# Nanobody design against a DUF86 domain-containing protein

Target, a DUF86 domain-containing protein from the unclassified Parcubacteria group: MPLDKESIQERIGKLSQIIKLLDQYKGESEEDFLVDFTINSAAQFNLIIGIEIIVDIGSHILNELYQVRPKEYQEVITALGEQEIISKEFAVENSDMPKFRNFVIHQYEDVDMKQVHAYLQKAPNVFRKFAEYFMDLLEKQA

Starting nanobody, numbered sequentially along the chain: DVQLQESGGGLVQAGGSLRLSCAASGSISDAIVVGWWRQAPGKEREFVARIFWSGSTKLADSVKGRFTISIDSAENTLALQMNRLKPEDTAVYYCFAFFGSDYWGQGTQVTVSS

Predicted complex (target, then binder):
Amino acid sequence: MPLDKESIQERIGKLSQIIKLLDQYKGESEEDFLVDFTINSAAQFNLIIGIEIIVDIGSHILNELYQVRPKEYQEVITALGEQEIISKEFAVENSDMPKFRNFVIHQYEDVDMKQVHAYLQKAPNVFRKFAEYFMDLLEKQA
Amino acid sequence: DVQLQESGGGLVQAGGSLRLSCAASGSISDAIVVGWWRQAPGKEREFVARIFWSGSTKLADSVKGRFTISIDSAENTLALQMNRLKPEDTAVYYCFAFFGSDYWGQGTQVTVSS
Repeated sequence: MPLDKESIQERIGKLSQIIKLLDQYKGESEEDFLVDFTINSAAQFNLIIGIEIIVDIGSHILNELYQVRPKEYQEVITALGEQEIISKEFAVENSDMPKFRNFVIHQYEDVDMKQVHAYLQKAPNVFRKFAEYFMDLLEKQA
Repeated sequence: DVQLQESGGGLVQAGGSLRLSCAASGSISDAIVVGWWRQAPGKEREFVARIFWSGSTKLADSVKGRFTISIDSAENTLALQMNRLKPEDTAVYYCFAFFGSDYWGQGTQVTVSS
């Protein structure tokens, strides 16, 4: 099946909106973030959505161009590195990104907002790099 | 809604230089990619240069070594420095930005006389 470039671009656009929101949320100190339940909930939700967008785009690309169908979210990131869609170094550095999403979803009562705040400081730049890699791939498929 | 406005086009002799500028109503740093495309009379619009939001650049083979693309974050402008211009560079040059949707400027004419 052909790669749906427009659908991927639309999802990258949504990721861009998530990144802009995360940049706003990361501006609070850890101390303020822990008690700012509106912002910390929004940050948690948008981090999860951003990760899901990245994995969905990655899975689509792997399936359509390489006939690779990872079973787990972490395997998507690893496979992107193996196929050189993202650098192998970047894949290794971020292979645990999907575990953050799974941790939050499976352990609502144990969500540690310090961990959310810590990842929030890195996530906008990480998500930007994924978007860039995906746009670079779309350029090559032209 | 982002609006893009090109400036700096004009008439120049072969071998000369021009600097195009593109002002944006929204923050260029929020764009996933910004760049320049051009269209010569009777031809399709073609890629010239782009910058990703990380600063990573790409230039078309036809302009490598002659053109330089840059962003001025303080002025919120995208620039294209065009050196050693050739008659083949004659075209309308369009500023382009992608925020999830495509945004184009109205274009600025560059004419290179032999």

All structures and binding outcomes here are computed predictions, not assay results.

## CDR1, CDR2 and the target helices

The first variant combines I32V and F52Y. In the starting design, the initial reference, I32 of CDR1 rests against target I12 and S16, while F52 of CDR2 lies across target E132, M135 and D136. Predicted binding far surpasses that of the reference. V32 keeps only the I12 contact, while Y52 keeps the ring's contacts and adds a hydrogen bond to target D136. Binder F98 gains target I12, and binder R50 loses its salt bridge to target E139. A hydroxyl plausibly suits this acidic patch, though neither edit is tested alone. Both carry forward.

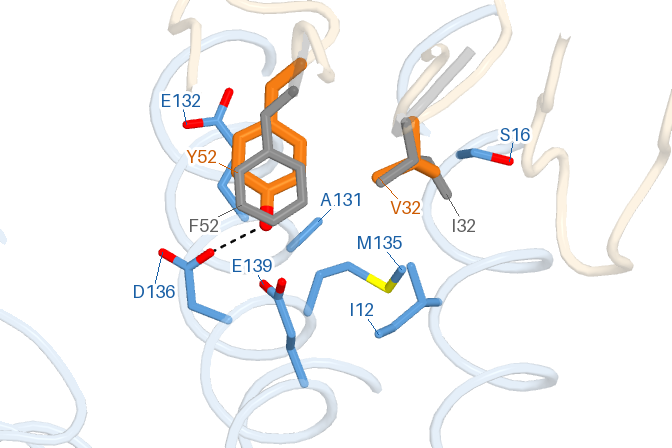
F52Y and I32V near target I12, S16, M135 and D136, with old side chains gray, new ones orange and target residues blue. Throughout, dashed lines are the polar contacts of just the one model drawn; the text counts only contacts that most of the models share.

Next come D30Q, W53Y and F98Q. D30 forms a salt bridge with target K20, and F98 touches target Q9, I12 and M135. W53 sits among target S16, I19, R128, A131 and E132, hydrogen bonding to the R128 backbone. Grafting these edits onto the reference greatly loosens its predicted grip. No reliable pose emerges, possibly because a charge pair and two aromatic contacts are disturbed together.

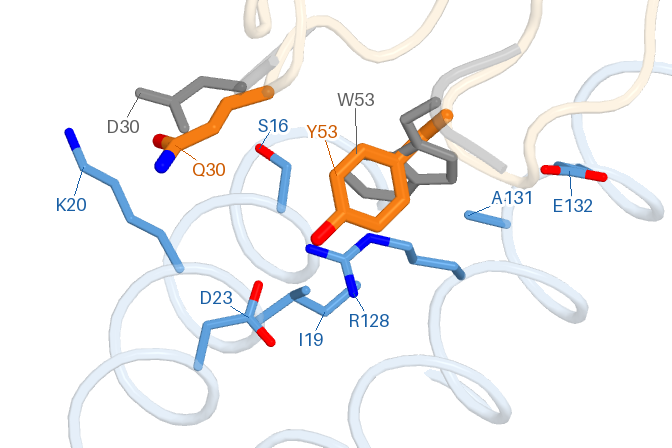
W53Y and D30Q laid onto the earlier pose, near target S16, I19, K20 and R128.

Y52F, W53L and G100S remove the hydroxyl facing target D136, replace the indole beside target I19 and R128, and enlarge a glycine that grazes target Q9 and G13. Predicted binding is sharply down, and the binder cannot be placed with confidence. The starting design docks with F52, so the other two edits seem likelier causes of the lost pose.

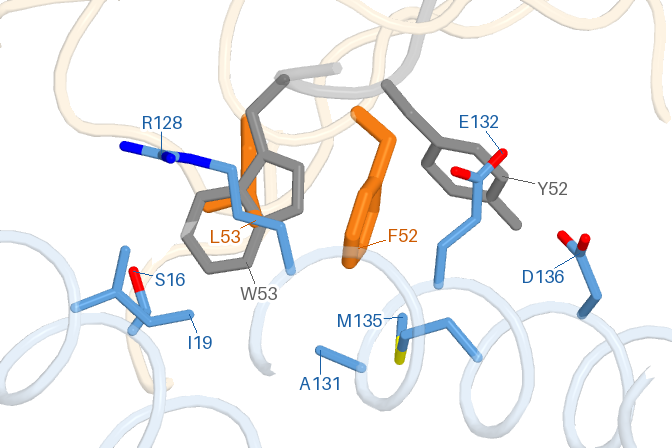
W53L and Y52F beside target I19, R128, E132 and D136.

## CDR2, CDR3 and the surface around target M135

S54R, F98M and G100A alter a serine that hydrogen bonds to target E132 through side chain and backbone, the ring on target I12 and M135, and the glycine near target Q9. Computed affinity declines steeply, leaving no dependable structure. Arginine could complement glutamate in charge, but may be too bulky here; its effect cannot be separated from the CDR3 edits.

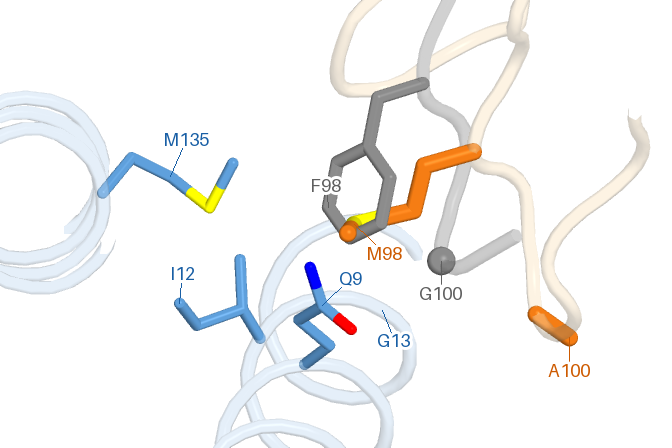
F98M and G100A with target Q9, I12, G13 and M135.

F98W and F99Y enlarge adjacent CDR3 rings. F98 contacts target Q9, I12 and M135, whereas F99 only brushes target G13 and S16. With these edits in the binder, predicted affinity falls. W98 keeps the same partners, Y99 skims only S16, and binder W53 loses target A131. The added bulk may nudge the binder out of its fit in this setting.

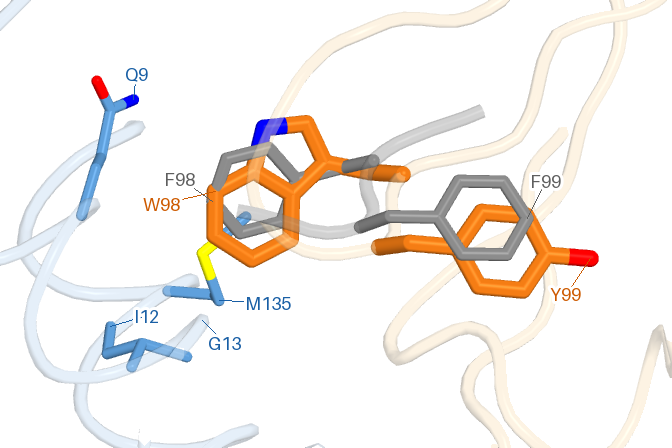
F98W and F99Y facing target Q9, I12, G13 and M135.

Y52G, S56T and K58N all lie in CDR2. Y52 covers target E132, M135 and D136, S56 lightly touches target E132, and K58 pairs with target E139. Modelled binding trails the reference by a wide margin, with no trustworthy pose. Glycine removes both ring and hydroxyl and makes the loop more flexible, a likely cost, though the lost charge could also matter.

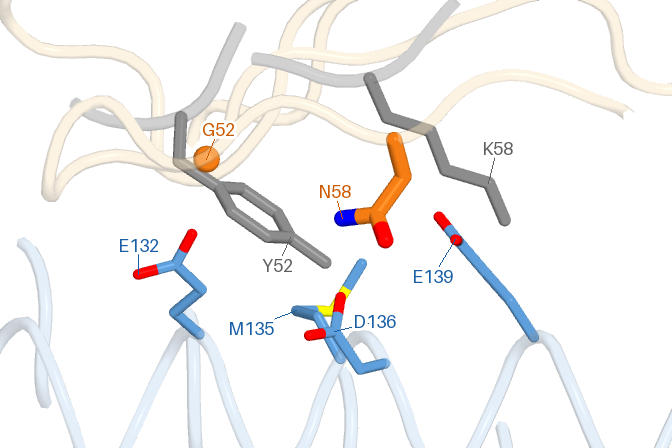
Y52G and K58N along target E132, M135, D136 and E139.

F98W is next paired with S101K. F98 lies on target Q9, I12 and M135, and S101 has no stable partner. The pair loosens the predicted grip. W98 adds target G13, while K101 finds nothing lasting. Binder V32 gains target A131, binder Y52 loses target M135, and the salt bridge to target E139 passes from binder K58 to R50. Again, the indole may be displacing its neighbors.

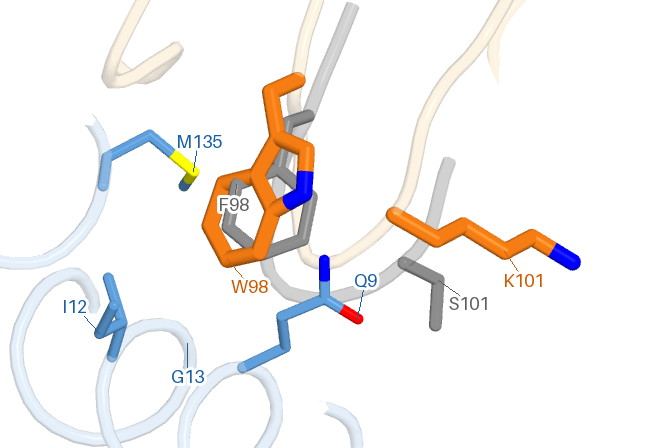
F98W and S101K with target Q9, I12, G13 and M135.

Another variant combines V33A, F98W and D102S. V33 just reaches target M135, F98 meets target Q9, I12 and M135, and D102 makes no persistent contact. Predicted binding is strongly up. The pose shifts: A33 settles against target M135, and W98 lies on the hydrophobic target residues I12, M135 and L138. Binder V32 gains target A131 and E132, and framework W37 reaches target E139. Binder D30 stops packing against target K20 but keeps the salt bridge, while binder K58 loses its bridge to target E139.

Since F98W accompanies losses in the two earlier variants, its value appears to depend on context. A smaller residue at binder position 33 may make room for the indole, although D102S could contribute too. All three edits enter the reference.

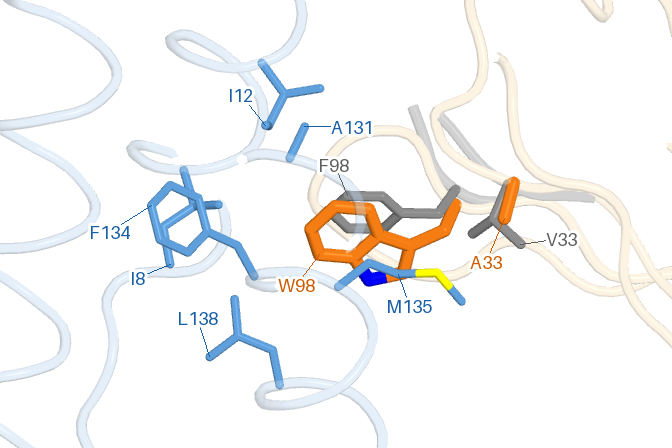
F98W and V33A near target I12, M135 and L138, with the old binder laid onto the new pose.

I28L, F99Y and Y103F are conservative edits. I28 has no regular target contact, F99 grazes target Q9 and I12, and Y103 both leans on and hydrogen bonds to that Q9. Expected affinity holds about steady, and the reference stays. L28 and Y99 behave like their predecessors, while F103 keeps the packing without the hydrogen bond, suggesting that this bond contributes little.

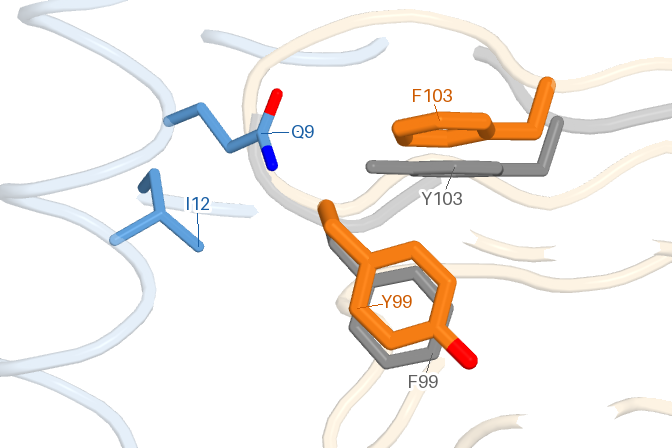
Y103F and F99Y beside target Q9 and I12.

## Target K20 and the acidic helix face

R50N and W53E replace an arginine bridging to target D136 and E139 and the indole lodged among target S16, I19, R128, A131 and E132. With both in the binder, predicted affinity falls sharply, and the docking is uncertain. Glutamate probably substitutes poorly for a broad ring, and both edits make the binder more negative opposite an acidic surface.

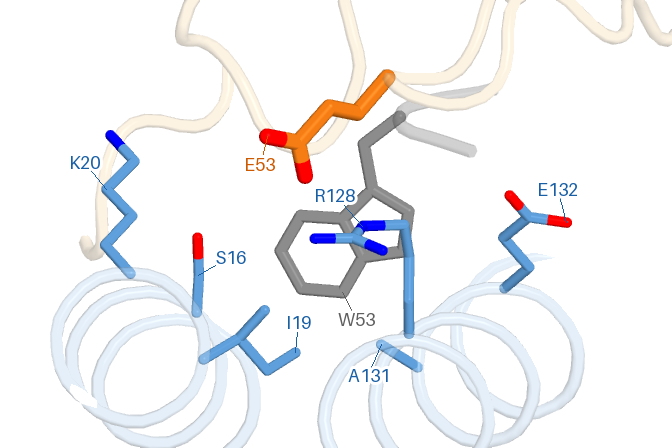
W53E among target S16, I19, R128, A131 and E132.

In the S29P, D30Y and Y52F variant, the affected contacts are a light touch from S29 to target K20, the D30 salt bridge to that lysine, and those of Y52 with target E132 and D136. Predicted binding falls far short of the reference. No credible pose is available. Losing a charge pair and a hydrogen bond may be responsible, and proline could also reshape CDR1.

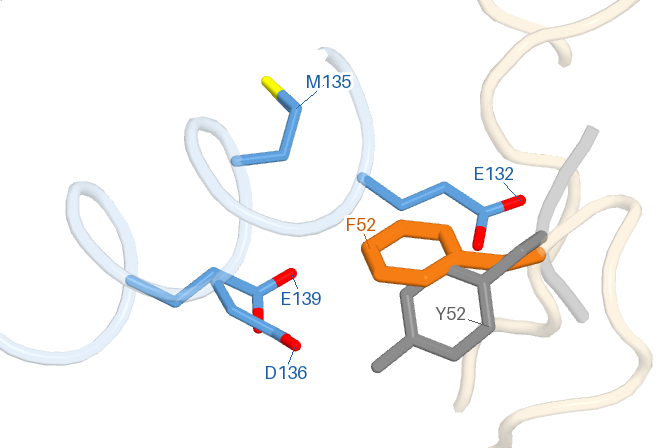
Y52F next to target E132, M135, D136 and E139.

D30N neutralizes the partner of target K20, and S56L enlarges a residue at the fringe of target E132. Adding them greatly weakens the modelled grip, and the complex has no settled arrangement. Asparagine is close to aspartate in size, which hints that the charge matters, but leucine beside an acidic residue could also be costly.

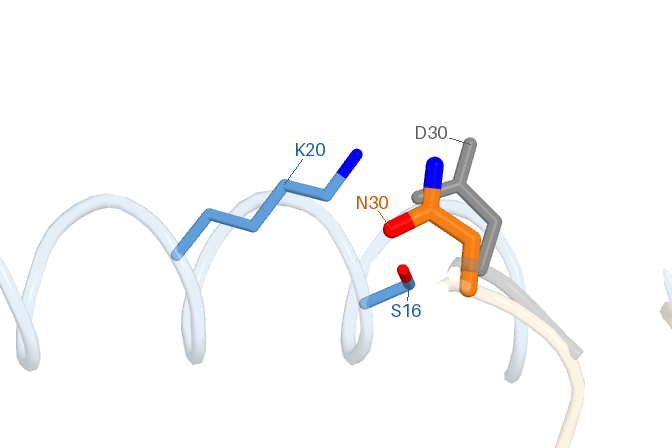
D30N laid onto the earlier pose, beside target S16 and K20.

R50H and W98E change the arginine paired with target D136 and E139 and the ring on target I12, M135 and L138. Computed binding is far down, without a reliable pose. Burying a carboxylate among those hydrophobic side chains would be expensive, which offers a likely explanation, though the edits are not separated.

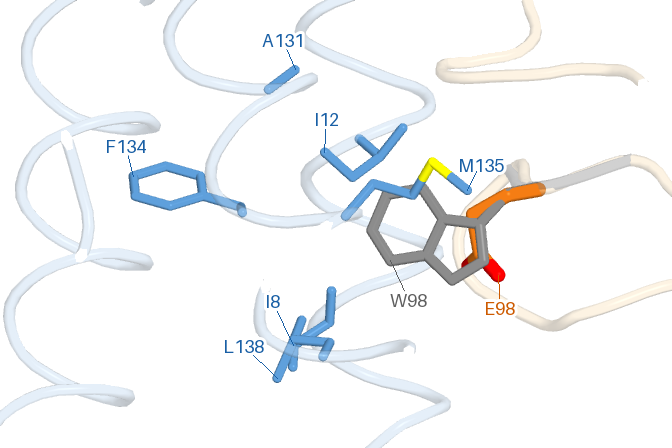
W98E laid onto the earlier pose, near target I12, M135 and L138.

Y52R, S54V and S101T each replace a hydrogen-bonding residue, whose partners are target D136, E132 and Q9, respectively. Predicted affinity declines heavily, and the new contacts cannot be read with confidence. Valine lacks serine's hydroxyl and arginine lacks tyrosine's ring, so positive charge may be no substitute for a close fit to the acidic face.

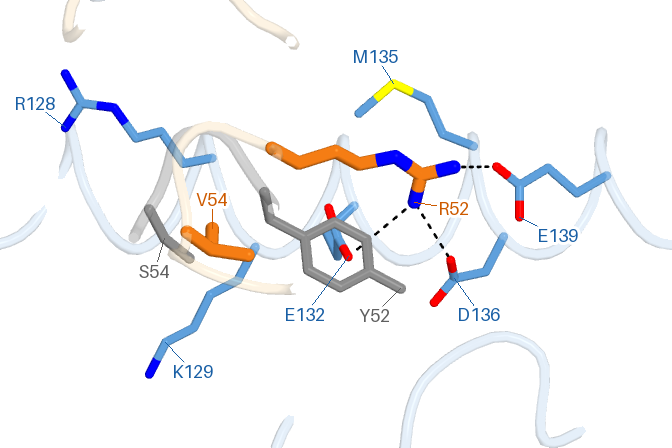
Y52R and S54V near target R128, E132, M135 and D136.

V32Y, W53Y and W98Y put tyrosine at three central positions. V32 touches target I12, A131 and E132, W53 spans the helices around target I19 and R128, and W98 covers target I12, M135 and L138. Expected affinity drops a long way, with no convincing pose. Tyrosine may crowd the valine's space while underfilling the tryptophan sites.

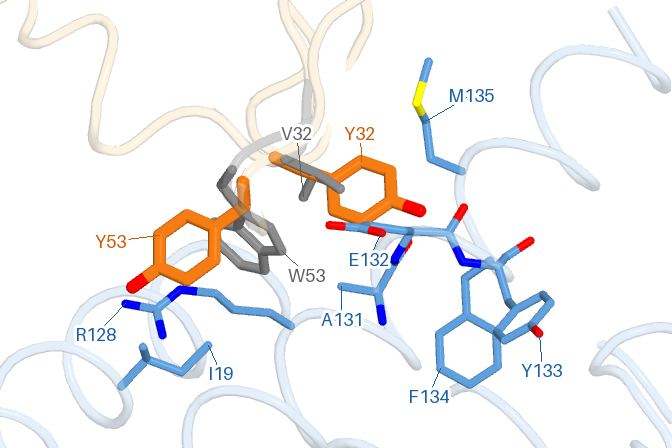
W53Y and V32Y laid onto the earlier pose, near target I19, R128, A131 and E132.

## CDR3 near target Q9, and binder position 50

F96S, F99I and Y103R remove three rings: F96 lies against target M135, F99 skims target Q9 and I12, and Y103 packs and hydrogen bonds with Q9. Predicted binding resembles that of the reference, which is retained. S96 loses steady contact, I99 packs against Q9, and R103 keeps a hydrogen bond to it. Binder V32 gains target M135, while binder S101 loses its bond to target Q9. These rings seem replaceable, or else the gains and losses cancel.

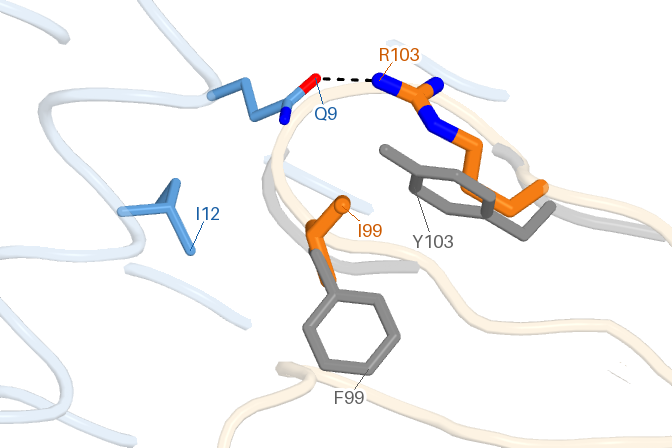
F99I and Y103R beside target Q9 and I12.

R50Y, W98S and G100N alter the salt bridges to target D136 and E139, the indole on target I12, M135 and L138, and a glycine passing close to target K5, I8, Q9 and I12. Together they severely loosen the predicted grip, leaving the pose unresolved. Serine probably leaves the hydrophobic patch uncovered, and asparagine may crowd the helix.

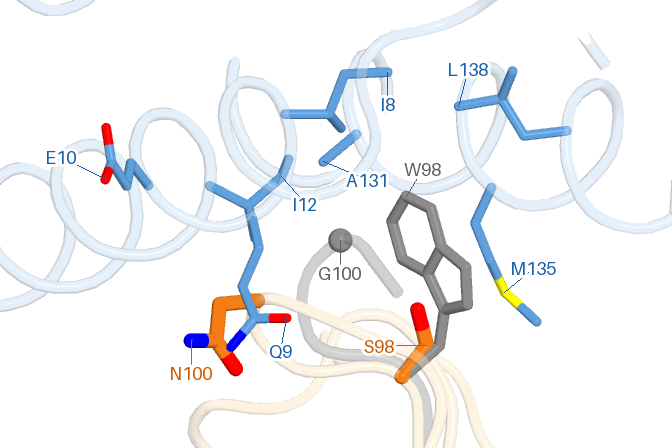
W98S and G100N laid onto the earlier pose, near target Q9, I12, M135 and L138.

R50Q comes with F99Y and S101K. R50 pairs with target D136 and E139, F99 brushes target Q9 and I12, and S101 hydrogen bonds to Q9. Predicted binding is up, and all three edits are kept. Q50 only grazes target M135 and D136, Y99 rests on target Q9, and K101 lies along target K5 and Q9, forming a salt bridge with target E6. Binder S29 gains a hydrogen bond to target K20, and binder D30 and V32 gain packing on target S16 and M135, respectively. Binder W37 leaves target E139.

The earlier pose shift may explain why K101 now finds a partner when it previously had none, though no single edit can take the credit.

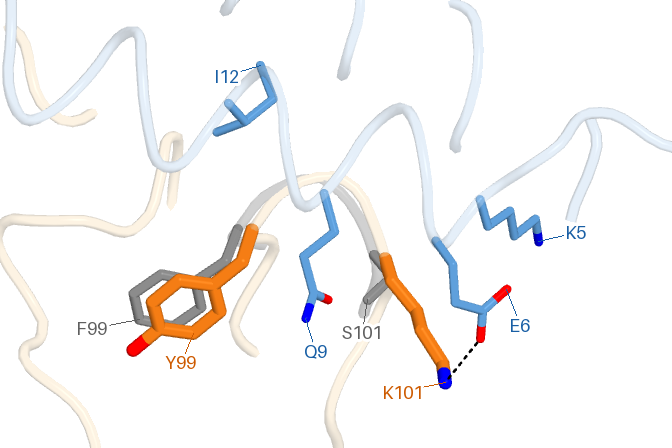
S101K and F99Y with target K5, E6, Q9 and I12.

## The whole interface

This last variant is the best overall, with predicted binding far above that of the start and a confidently modelled interface. It carries I32V, V33A, R50Q, F52Y, F98W, F99Y, S101K and D102S.

Final design: DVQLQESGGGLVQAGGSLRLSCAASGSISDAVAVGWWRQAPGKEREFVAQIYWSGSTKLADSVKGRFTISIDSAENTLALQMNRLKPEDTAVYYCFAWYGKSYWGQGTQVTVSS

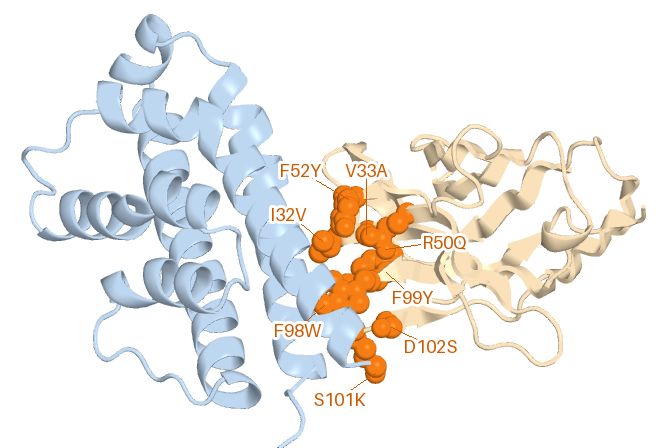
The whole final complex, with the target pale blue, the binder pale orange and side chains that differ from the start as orange spheres.

The predictions favor two binder tryptophans spanning the target helices. W53 fits by target I19, R128 and A131. W98 covers target I12, M135 and L138, and is favored only in designs that also have A33 and S102. In the final design, W98 and S102 both hydrogen bond to target E139. Small hydrophobic residues at binder positions 32 and 33 appear to allow a close approach to target M135.

Around this core, the favored binder has S29 and an acidic D30 facing target K20, hydroxyls on Y52 and S54 for target D136 and E132, and, in the shifted pose, K101 reaching target E6. Binder positions 28, 96, 99 and 103 tolerate some change, and the salt bridges from binder R50 and K58 appear dispensable.

The predictions disfavor variants that put smaller or charged residues at binder positions 53 or 98, remove the charge at 30 or the hydroxyls at 52 and 54, or add bulk at 32 or 100. Each of these preferences is inferred from edits made in combination.